The target is a general stress protein FMN-binding split barrel domain-containing protein from Maritimibacter.

Target sequence: MSELKKAKTDPTDVFWGTAEDTRFGMLGLKGKDQHLQPMTHFVDRDTNSLWFMTSRDTDLAKAAGEGWQTKMSGDGTEAWFILVSKGQDVQICCKGRLHYSDEMEKHKELWNPVAGAWFDGPEDPKLAVYRLELEEAAIWASTDSSFVFAWEIAKAHAKDEDPDVGTHTVINF

Starting nanobody (VHH), numbered sequentially along the chain: EVQLVESGGGVVQPGGSLRLSCVASRIDYVLWRMAWYRQTPGNQRDWLATIANTGRASYADSVKGRFTVSRDNAKNTVYLQMNSLRPEDTALYYCRDRLWGYWGQGTLVTVSS

Co-folded model of the target and the binder:
Amino acid sequence: MSELKKAKTDPTDVFWGTAEDTRFGMLGLKGKDQHLQPMTHFVDRDTNSLWFMTSRDTDLAKAAGEGWQTKMSGDGTEAWFILVSKGQDVQICCKGRLHYSDEMEKHKELWNPVAGAWFDGPEDPKLAVYRLELEEAAIWASTDSSFVFAWEIAKAHAKDEDPDVGTHTVINF
Amino acid sequence: EVQLVESGGGVVQPGGSLRLSCVASRIDYVLWRMAWYRQTPGNQRDWLATIANTGRASYADSVKGRFTVSRDNAKNTVYLQMNSLRPEDTALYYCRDRLWGYWGQGTLVTVSS
């Protein structure tokens, strides 16, 4: 069974499953003249959120500009996050509002040994924690089998129809 | 190298319950954020649930209300309580370490009369 069939019937589970199964994606702020950055995400399905731990002096902080901490602590700022599944059969572009976090209890929950290679602890002044409050995601899914792909192409040709090899779905959170 | 070890699988009738356990092969490897997956024949692994080190959990819609993930940090063990089991829950069940991505070998659950 491919993610293609699942994306047609349960696209929300495809989103969360892909987010849980991947280690990082590309994060960027809307309207900023900067490349999207690779960011390791942590899934928080109960609050429809993705969390990020990164350096306070990243390109993300520079792109946000003067006053960004105040704006991102309040209503947040529009951001995009892009995921590609390990099998490359699912691509996701989600958008939402990116908030700067000062919630130390959450920072301690996110803390882990890998972060210890870069930061001295969840209270390290170099550490910045962000929450992406998800609003919308576009999901593209395709077959991950070259045999199924070839069979659907041949079947579509024989029936003079479009091949059943991919789908595009938009979900809201 | 760390190996995750699942246990508690078996054969159960529809409507029954099972509790799965997941531990690390090395006593010095502290489990952090952990997830449960299952795999049915001919299909990819499906995400079922994730539990944070604090016990905060989330679930796939297909199992919400029937499955509960929990942990006992004193025992360094994560559990999956499966209730109201159905024939479609028949699968190989895996735990996965979310920090380094280690997988277990899986434990088989069969739901049949």

Every structure here is computed, and every binding outcome is inferred from those models, with nothing measured.

## Variant 1: R96M and L99G

The R96M/L99G variant is built from the starting nanobody, our initial working design, and is predicted to be the weaker binder. In the binder's CDR3, Arg96 forms a salt bridge with target Asp21, while Leu99 rests against target Asn112, Pro113 and Val114. Methionine has no charge and glycine no side chain, so either loss could matter. The variant has no reliable placement on the target, and both swaps are dropped.

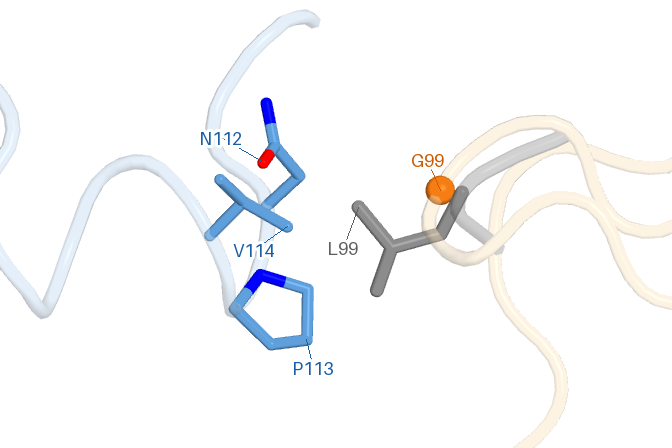
L99G beside target Asn112, Pro113 and Val114, with the old side chain in gray, the new in orange and target residues in blue. Dashes in these pictures mark polar contacts in a single prediction; the discussion ignores those that don't recur across predictions.

## Variant 2: R56G and R98S

For R56G with R98S, modelled binding is weaker than that of the working design. Binder Arg56, in CDR2, pairs with target Asp44, and binder Arg98, in CDR3, pairs with target Glu20 and hydrogen-bonds to its backbone. Removing both positive charges from an acidic surface is a plausible cause, though their shares cannot be separated. The model finds no dependable pose, and both arginines stay.

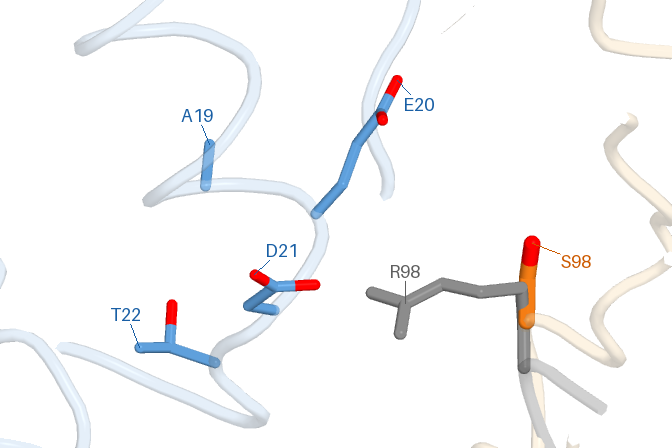
R98S with target Ala19, Glu20, Asp21 and Thr22.

## Variant 3: R56Q and L99M

The binder bearing R56Q and L99M is expected to engage the target less tightly than the working design does. Glutamine can hydrogen-bond but cannot replace the salt bridge to target Asp44. Methionine keeps a nonpolar chain for the target's Asn112 to Val114 stretch, but is more flexible than leucine. With the docking uncertain, neither swap can be singled out, and neither is kept.

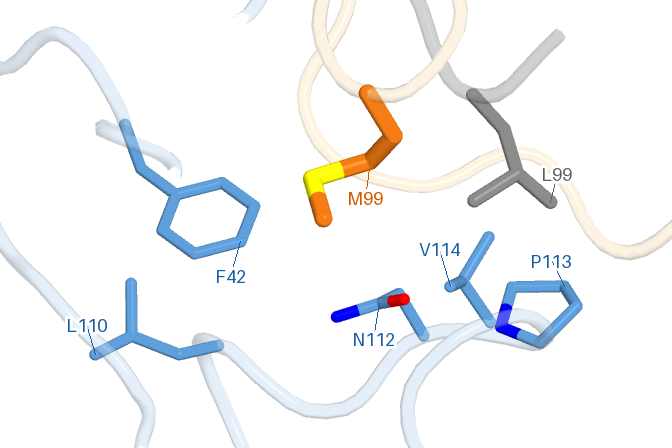
L99M with target Phe42, Leu110, Asn112, Pro113 and Val114.

## Variant 4: G101D

The G101D variant is predicted to bind more tightly than the working design. Gly101, in the binder's CDR3, has no lasting contact with the target, whereas Asp101 forms a salt bridge with Arg23 in a target loop. That pairing probably helps anchor CDR3. Binder Gln44 also gains a hydrogen bond to target Asp89, and binder Arg96 and Arg98 gain bonds to the backbone of target Asp21 and Thr22, respectively, though Arg98 stops lying against Glu20. G101D enters the working design.

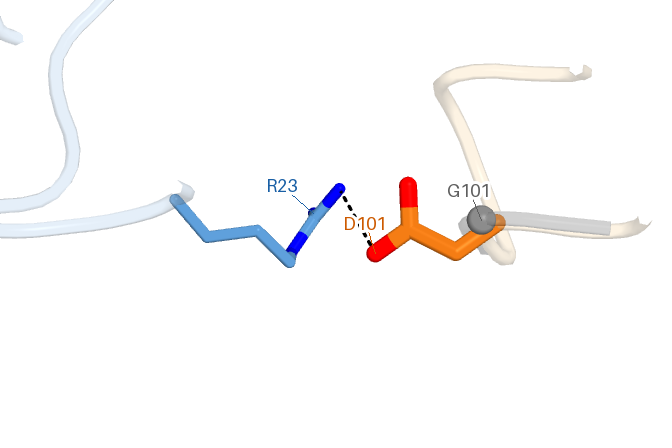
G101D with target Arg23.

## Variant 5: R56Y

R56Y sharply lowers predicted affinity. In the working design, binder Arg56 now pairs with Glu109 on a target helix, despite the like charge of target Lys106 nearby. Tyrosine replaces that flexible cation with a neutral ring, and the complex no longer models convincingly. This single swap suggests that reaching the local acids outweighs any repulsion from Lys106. Arg56 stays.

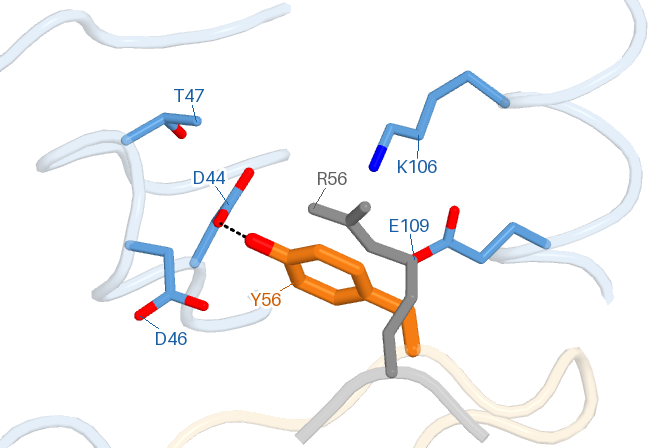
R56Y with target Asp44, Asp46, Lys106 and Glu109.

## Variant 6: S58N and D101Y

With S58N and D101Y, the binder is computed to hold the target more tightly. Ser58, in CDR2, only grazes target Glu20, Arg45 and Asp46. The longer Asn58 hydrogen-bonds to Glu20 and to the backbone of target Val43 and Arg45, as suits an amide that can both donate and accept. Binder Tyr101 gives up the salt bridge and leans on target Arg23 instead.

Binder Arg98 gains contact with target Phe42 and the Arg23 backbone, while binder Arg96 loses its bond to the Asp21 backbone. The asparagine's network is an attractive explanation, but it is not tested alone. Both swaps are carried forward.

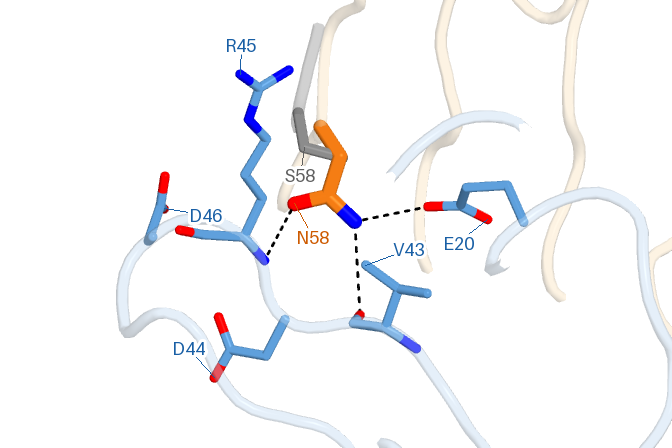
S58N with target Glu20, Val43, Asp44, Arg45 and Asp46.

## Variant 7: T50P and R98Y

Built from the working design, the T50P/R98Y variant is by far the weaker binder in the prediction. Binder Thr50, in CDR2, sits against target Glu20 and hydrogen-bonds to it, while binder Arg98 bonds to the backbone of target Thr22, Arg23 and His41. Proline lacks the hydroxyl and may distort the binder's backbone, and tyrosine cannot mimic arginine's spread of donors. No trustworthy pose emerges, and the pair is discarded.

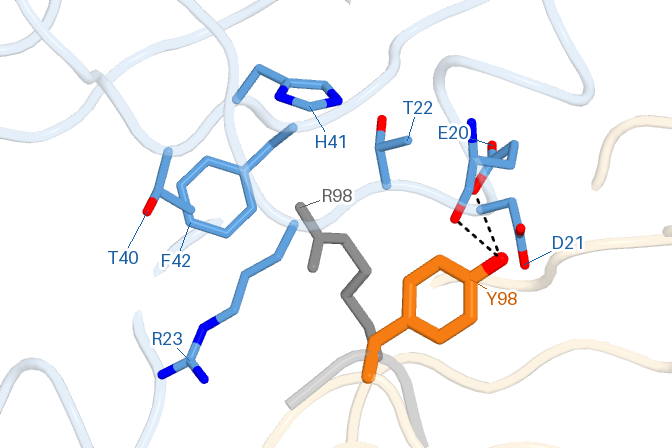
R98Y with target Glu20, Thr22, Arg23, His41 and Phe42.

## Variant 8: L99I

For L99I, predicted binding is stronger than that of the working design. Binder Leu99 touches target Asn112, Pro113 and Val114, but Ile99 touches only Asn112. Binder Trp32 gains contact with target Pro113 while losing Phe42, Leu110 and its bond to the Trp111 backbone, and binder Arg56 settles against target Glu109. These contacts do not readily explain the gain, although branching nearer the backbone may steady CDR3. Ile99 is adopted.

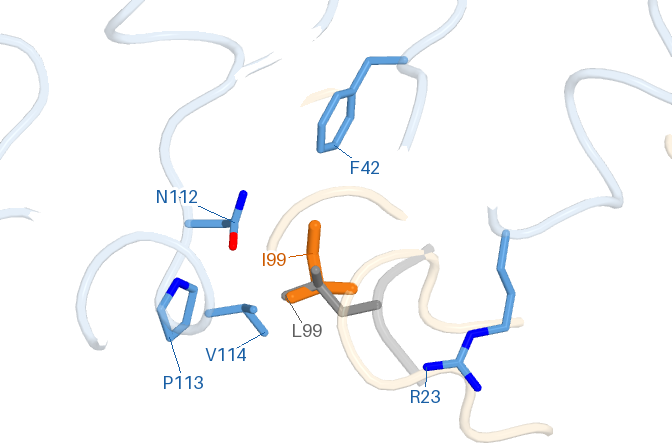
L99I with target Arg23, Phe42, Asn112, Pro113 and Val114.

## Variant 9: N58Y, R96E and Y101E

The binder bearing N58Y, R96E and Y101E is modelled to engage the target much less tightly than the working design does. Tyrosine removes the amide of binder Asn58, and Glu96 puts an acid where arginine pairs with target Asp21. Binder Glu101 could in principle pair with target Arg23, but the pose is too uncertain to tell. The cost cannot be divided among the swaps, and none is retained.

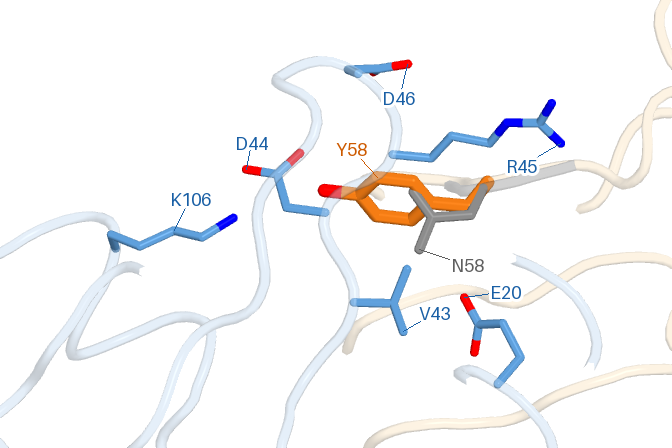
N58Y, laid onto the earlier design's pose, with target Glu20, Val43, Arg45 and Asp46.

## Variant 10: R98K and W100I

The R98K/W100I variant is expected to bind far less tightly than the working design. Binder Arg98 bonds to the backbone of target Thr22 and His41, and its neighbour Trp100 covers target Pro113 and Val114. Lysine keeps the charge with fewer donors, while isoleucine offers much less nonpolar surface than tryptophan. Either change might explain why the binder finds no settled position. The working design is unchanged.

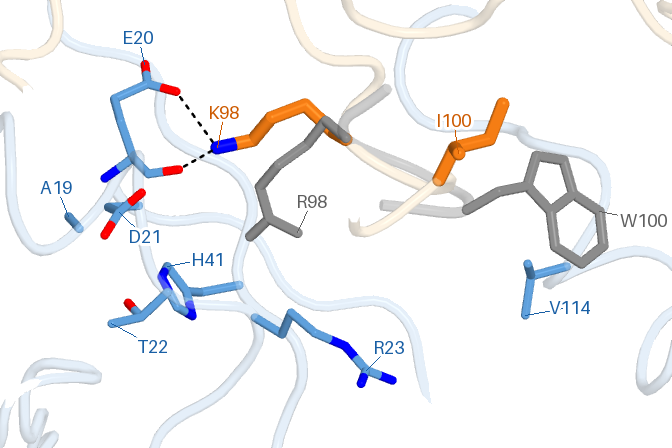
R98K and W100I with target Glu20, Thr22, His41 and Val114.

## Variant 11: N58R

N58R causes a large drop in computed affinity. Binder Asn58 fits against target Val43 and Arg45, bonding to their backbone and to Glu20. Arginine might seem suited to the nearby acids, but it is probably too long for this network and brings a like charge toward Arg45. Its placement is unresolved, and Asn58 stays.

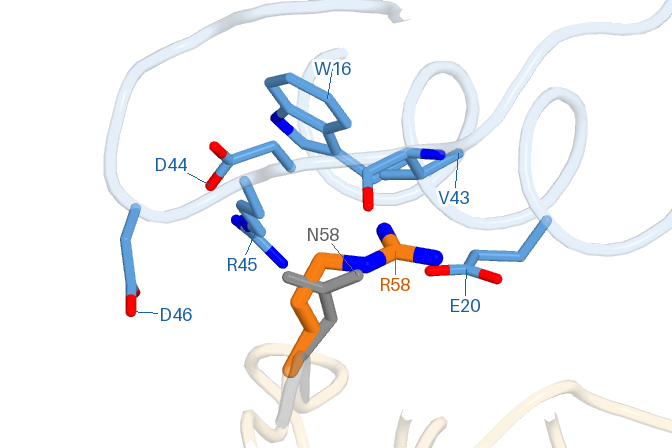
N58R, laid onto the earlier design's pose, with target Glu20, Val43, Asp44 and Arg45.

## Variant 12: W32N and R98K

With W32N and R98K, predicted binding is much looser. Trp32, in the binder's CDR1, spreads its ring across target Trp111, Asn112 and Pro113, an area that a small polar asparagine is unlikely to cover. Lys98 again replaces the arginine that bonds to the target backbone, so the tryptophan's role is not isolated. The model offers no credible complex, and both swaps are set aside.

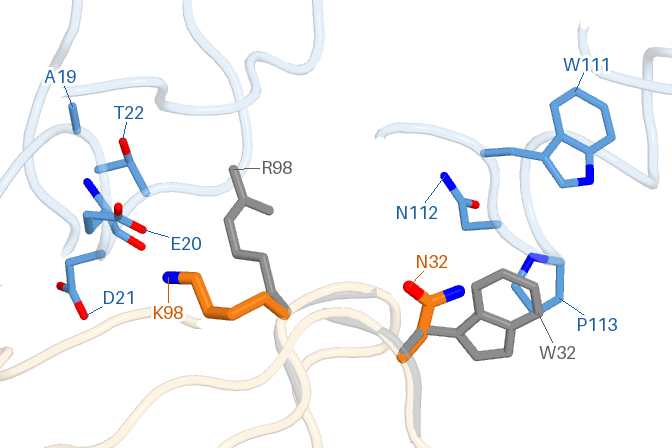
W32N and R98K, laid onto the earlier design's pose, with target Glu20, Thr22, Trp111, Asn112 and Pro113.

## Variant 13: T50K

The T50K variant, built from the working design, is predicted to be the much weaker binder. Binder Thr50 meets target Glu20 at close range through its hydroxyl. Lysine complements that acid in charge, yet yields no reliable pose. Together with the proline variant, this suggests a need for a short hydrogen-bonding side chain. Thr50 is kept.

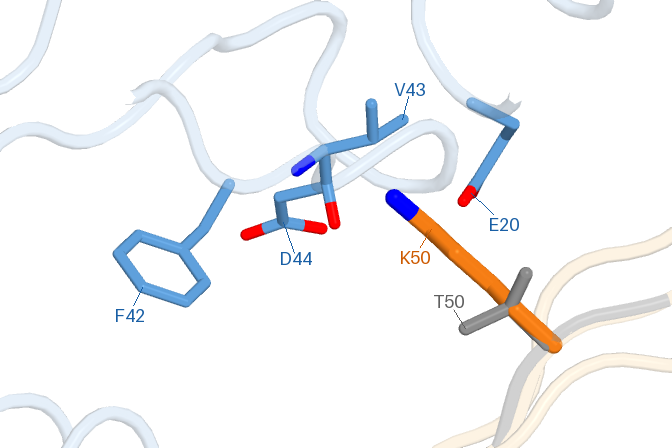
T50K, laid onto the earlier design's pose, with target Glu20, Phe42, Val43 and Asp44.

## Variant 14: R33S

For R33S, modelled binding is far weaker than that of the working design. Binder Arg33, in CDR1, lies against Phe42 on a target strand. Arginine's long chain and flat, charged tip suit an aromatic neighbour, and serine is probably too short to reach it. The docking becomes uncertain, and Arg33 remains.

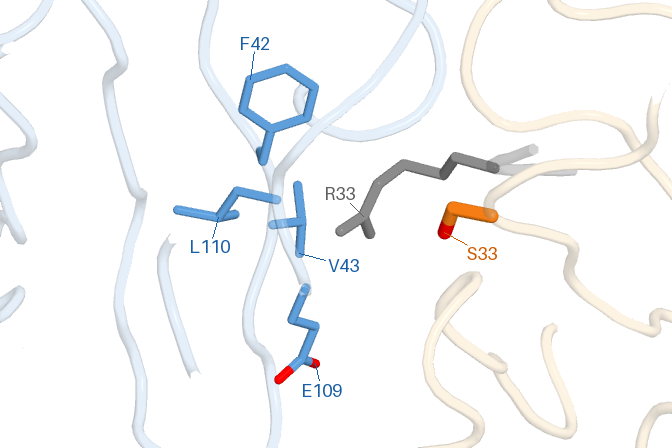
R33S with target Phe42, Val43, Glu109 and Leu110.

## Variant 15: N58Y

The binder bearing only N58Y is expected to engage the target much less tightly than the working design does. No convincing pose is found, so this swap is enough for a large loss without its partners from variant 9. As with arginine, the likely problem is a bulky group that cannot reproduce asparagine's bonds to target Glu20, Val43 and Arg45. The swap is dropped.

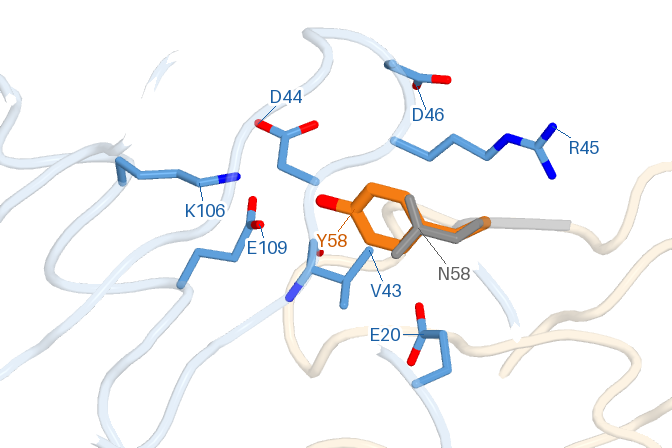
N58Y, laid onto the earlier design's pose, with target Glu20, Val43, Arg45 and Glu109.

## Variant 16: A52Q

The A52Q variant is computed to bind far less tightly than the working design. The methyl group of binder Ala52, in CDR2, sits directly against target Glu109. Glutamine probably needs more room than this contact allows, though no dependable pose is available to confirm a clash. Ala52 stays.

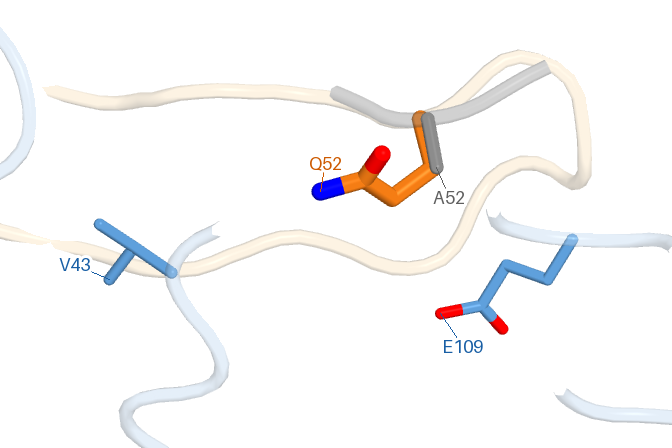
A52Q with target Val43 and Glu109.

## Variant 17: R98K, I99V and Y101D

Together, R98K, I99V and Y101D raise predicted affinity. Binder Lys98 trades arginine's bonds to the Thr22 and His41 backbone for a salt bridge and a backbone bond to target Glu20. Binder Val99 touches target Pro113 as well as Asn112, and its backbone bonds to target Arg23. Binder Asp101 rests against Arg23 as tyrosine does, without the earlier salt bridge.

Binder Asn53 gains a bond to the backbone of target Lys108, and binder Arg96 exchanges its salt bridge with Asp21 for a bond to the Glu20 backbone. No single swap can take the credit. Lysine's acceptability here hints that the lost tryptophans hurt variants 10 and 12, although its neighbours also differ. All three swaps are kept.

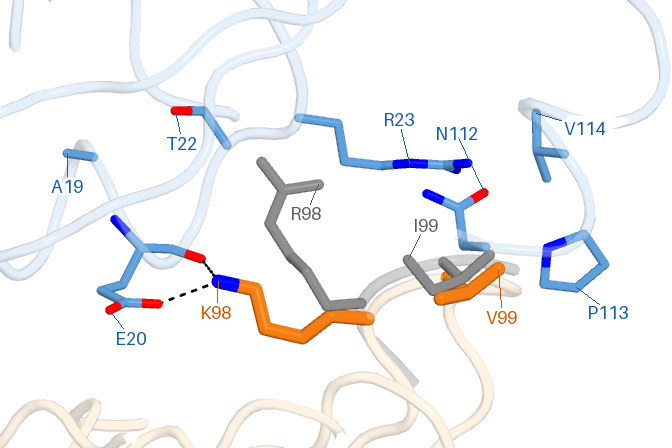
R98K and I99V with target Glu20, Thr22, Arg23, Asn112 and Pro113.

## The resulting design

Variant 17 is the best design overall, carrying S58N, R98K, L99V and G101D relative to the start. Its interface is modelled with confidence, and its predicted binding is far stronger than that of the starting nanobody.

Final sequence: EVQLVESGGGVVQPGGSLRLSCVASRIDYVLWRMAWYRQTPGNQRDWLATIANTGRANYADSVKGRFTVSRDNAKNTVYLQMNSLRPEDTALYYCRDKVWDYWGQGTLVTVSS

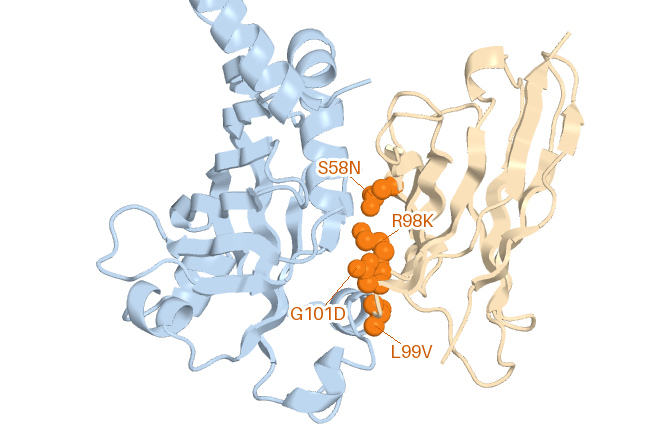
The whole final complex, with the target in pale blue, the binder in pale orange and the side chains that differ from the start as orange spheres.

## What this target wants

The predictions favor compact polar side chains around target Glu20 and the Val43 to Arg45 segment, namely binder Thr50 and Asn58. Positive residues suit the acidic surface where they have room: Arg56 toward target Asp44 and Glu109, and arginine or lysine at binder positions 96 and 98 near target Glu20 and Asp21, though those two are only tested in combined swaps. At binder position 101, aspartate or tyrosine supplies a contact with target Arg23 that glycine lacks.

Along target Trp111 to Val114, the models favor keeping binder Trp32 and Trp100, again on evidence from combined swaps, with isoleucine or valine at 99. Target Phe42 is served by the long binder Arg33, and target Glu109 by the small binder Ala52. The framework adds contacts that no swap tests, including binder Trp47 on target Trp16 and Glu20, and salt bridges from binder Asp46 and Asp61 to target Lys6 and Arg45, respectively.

The predictions argue against enlarging binder positions 50 and 52, going bulkier than asparagine at 58, shortening Arg33 or removing the charge at 56. Even beside an acid, a positive residue appears to help only where its shape fits.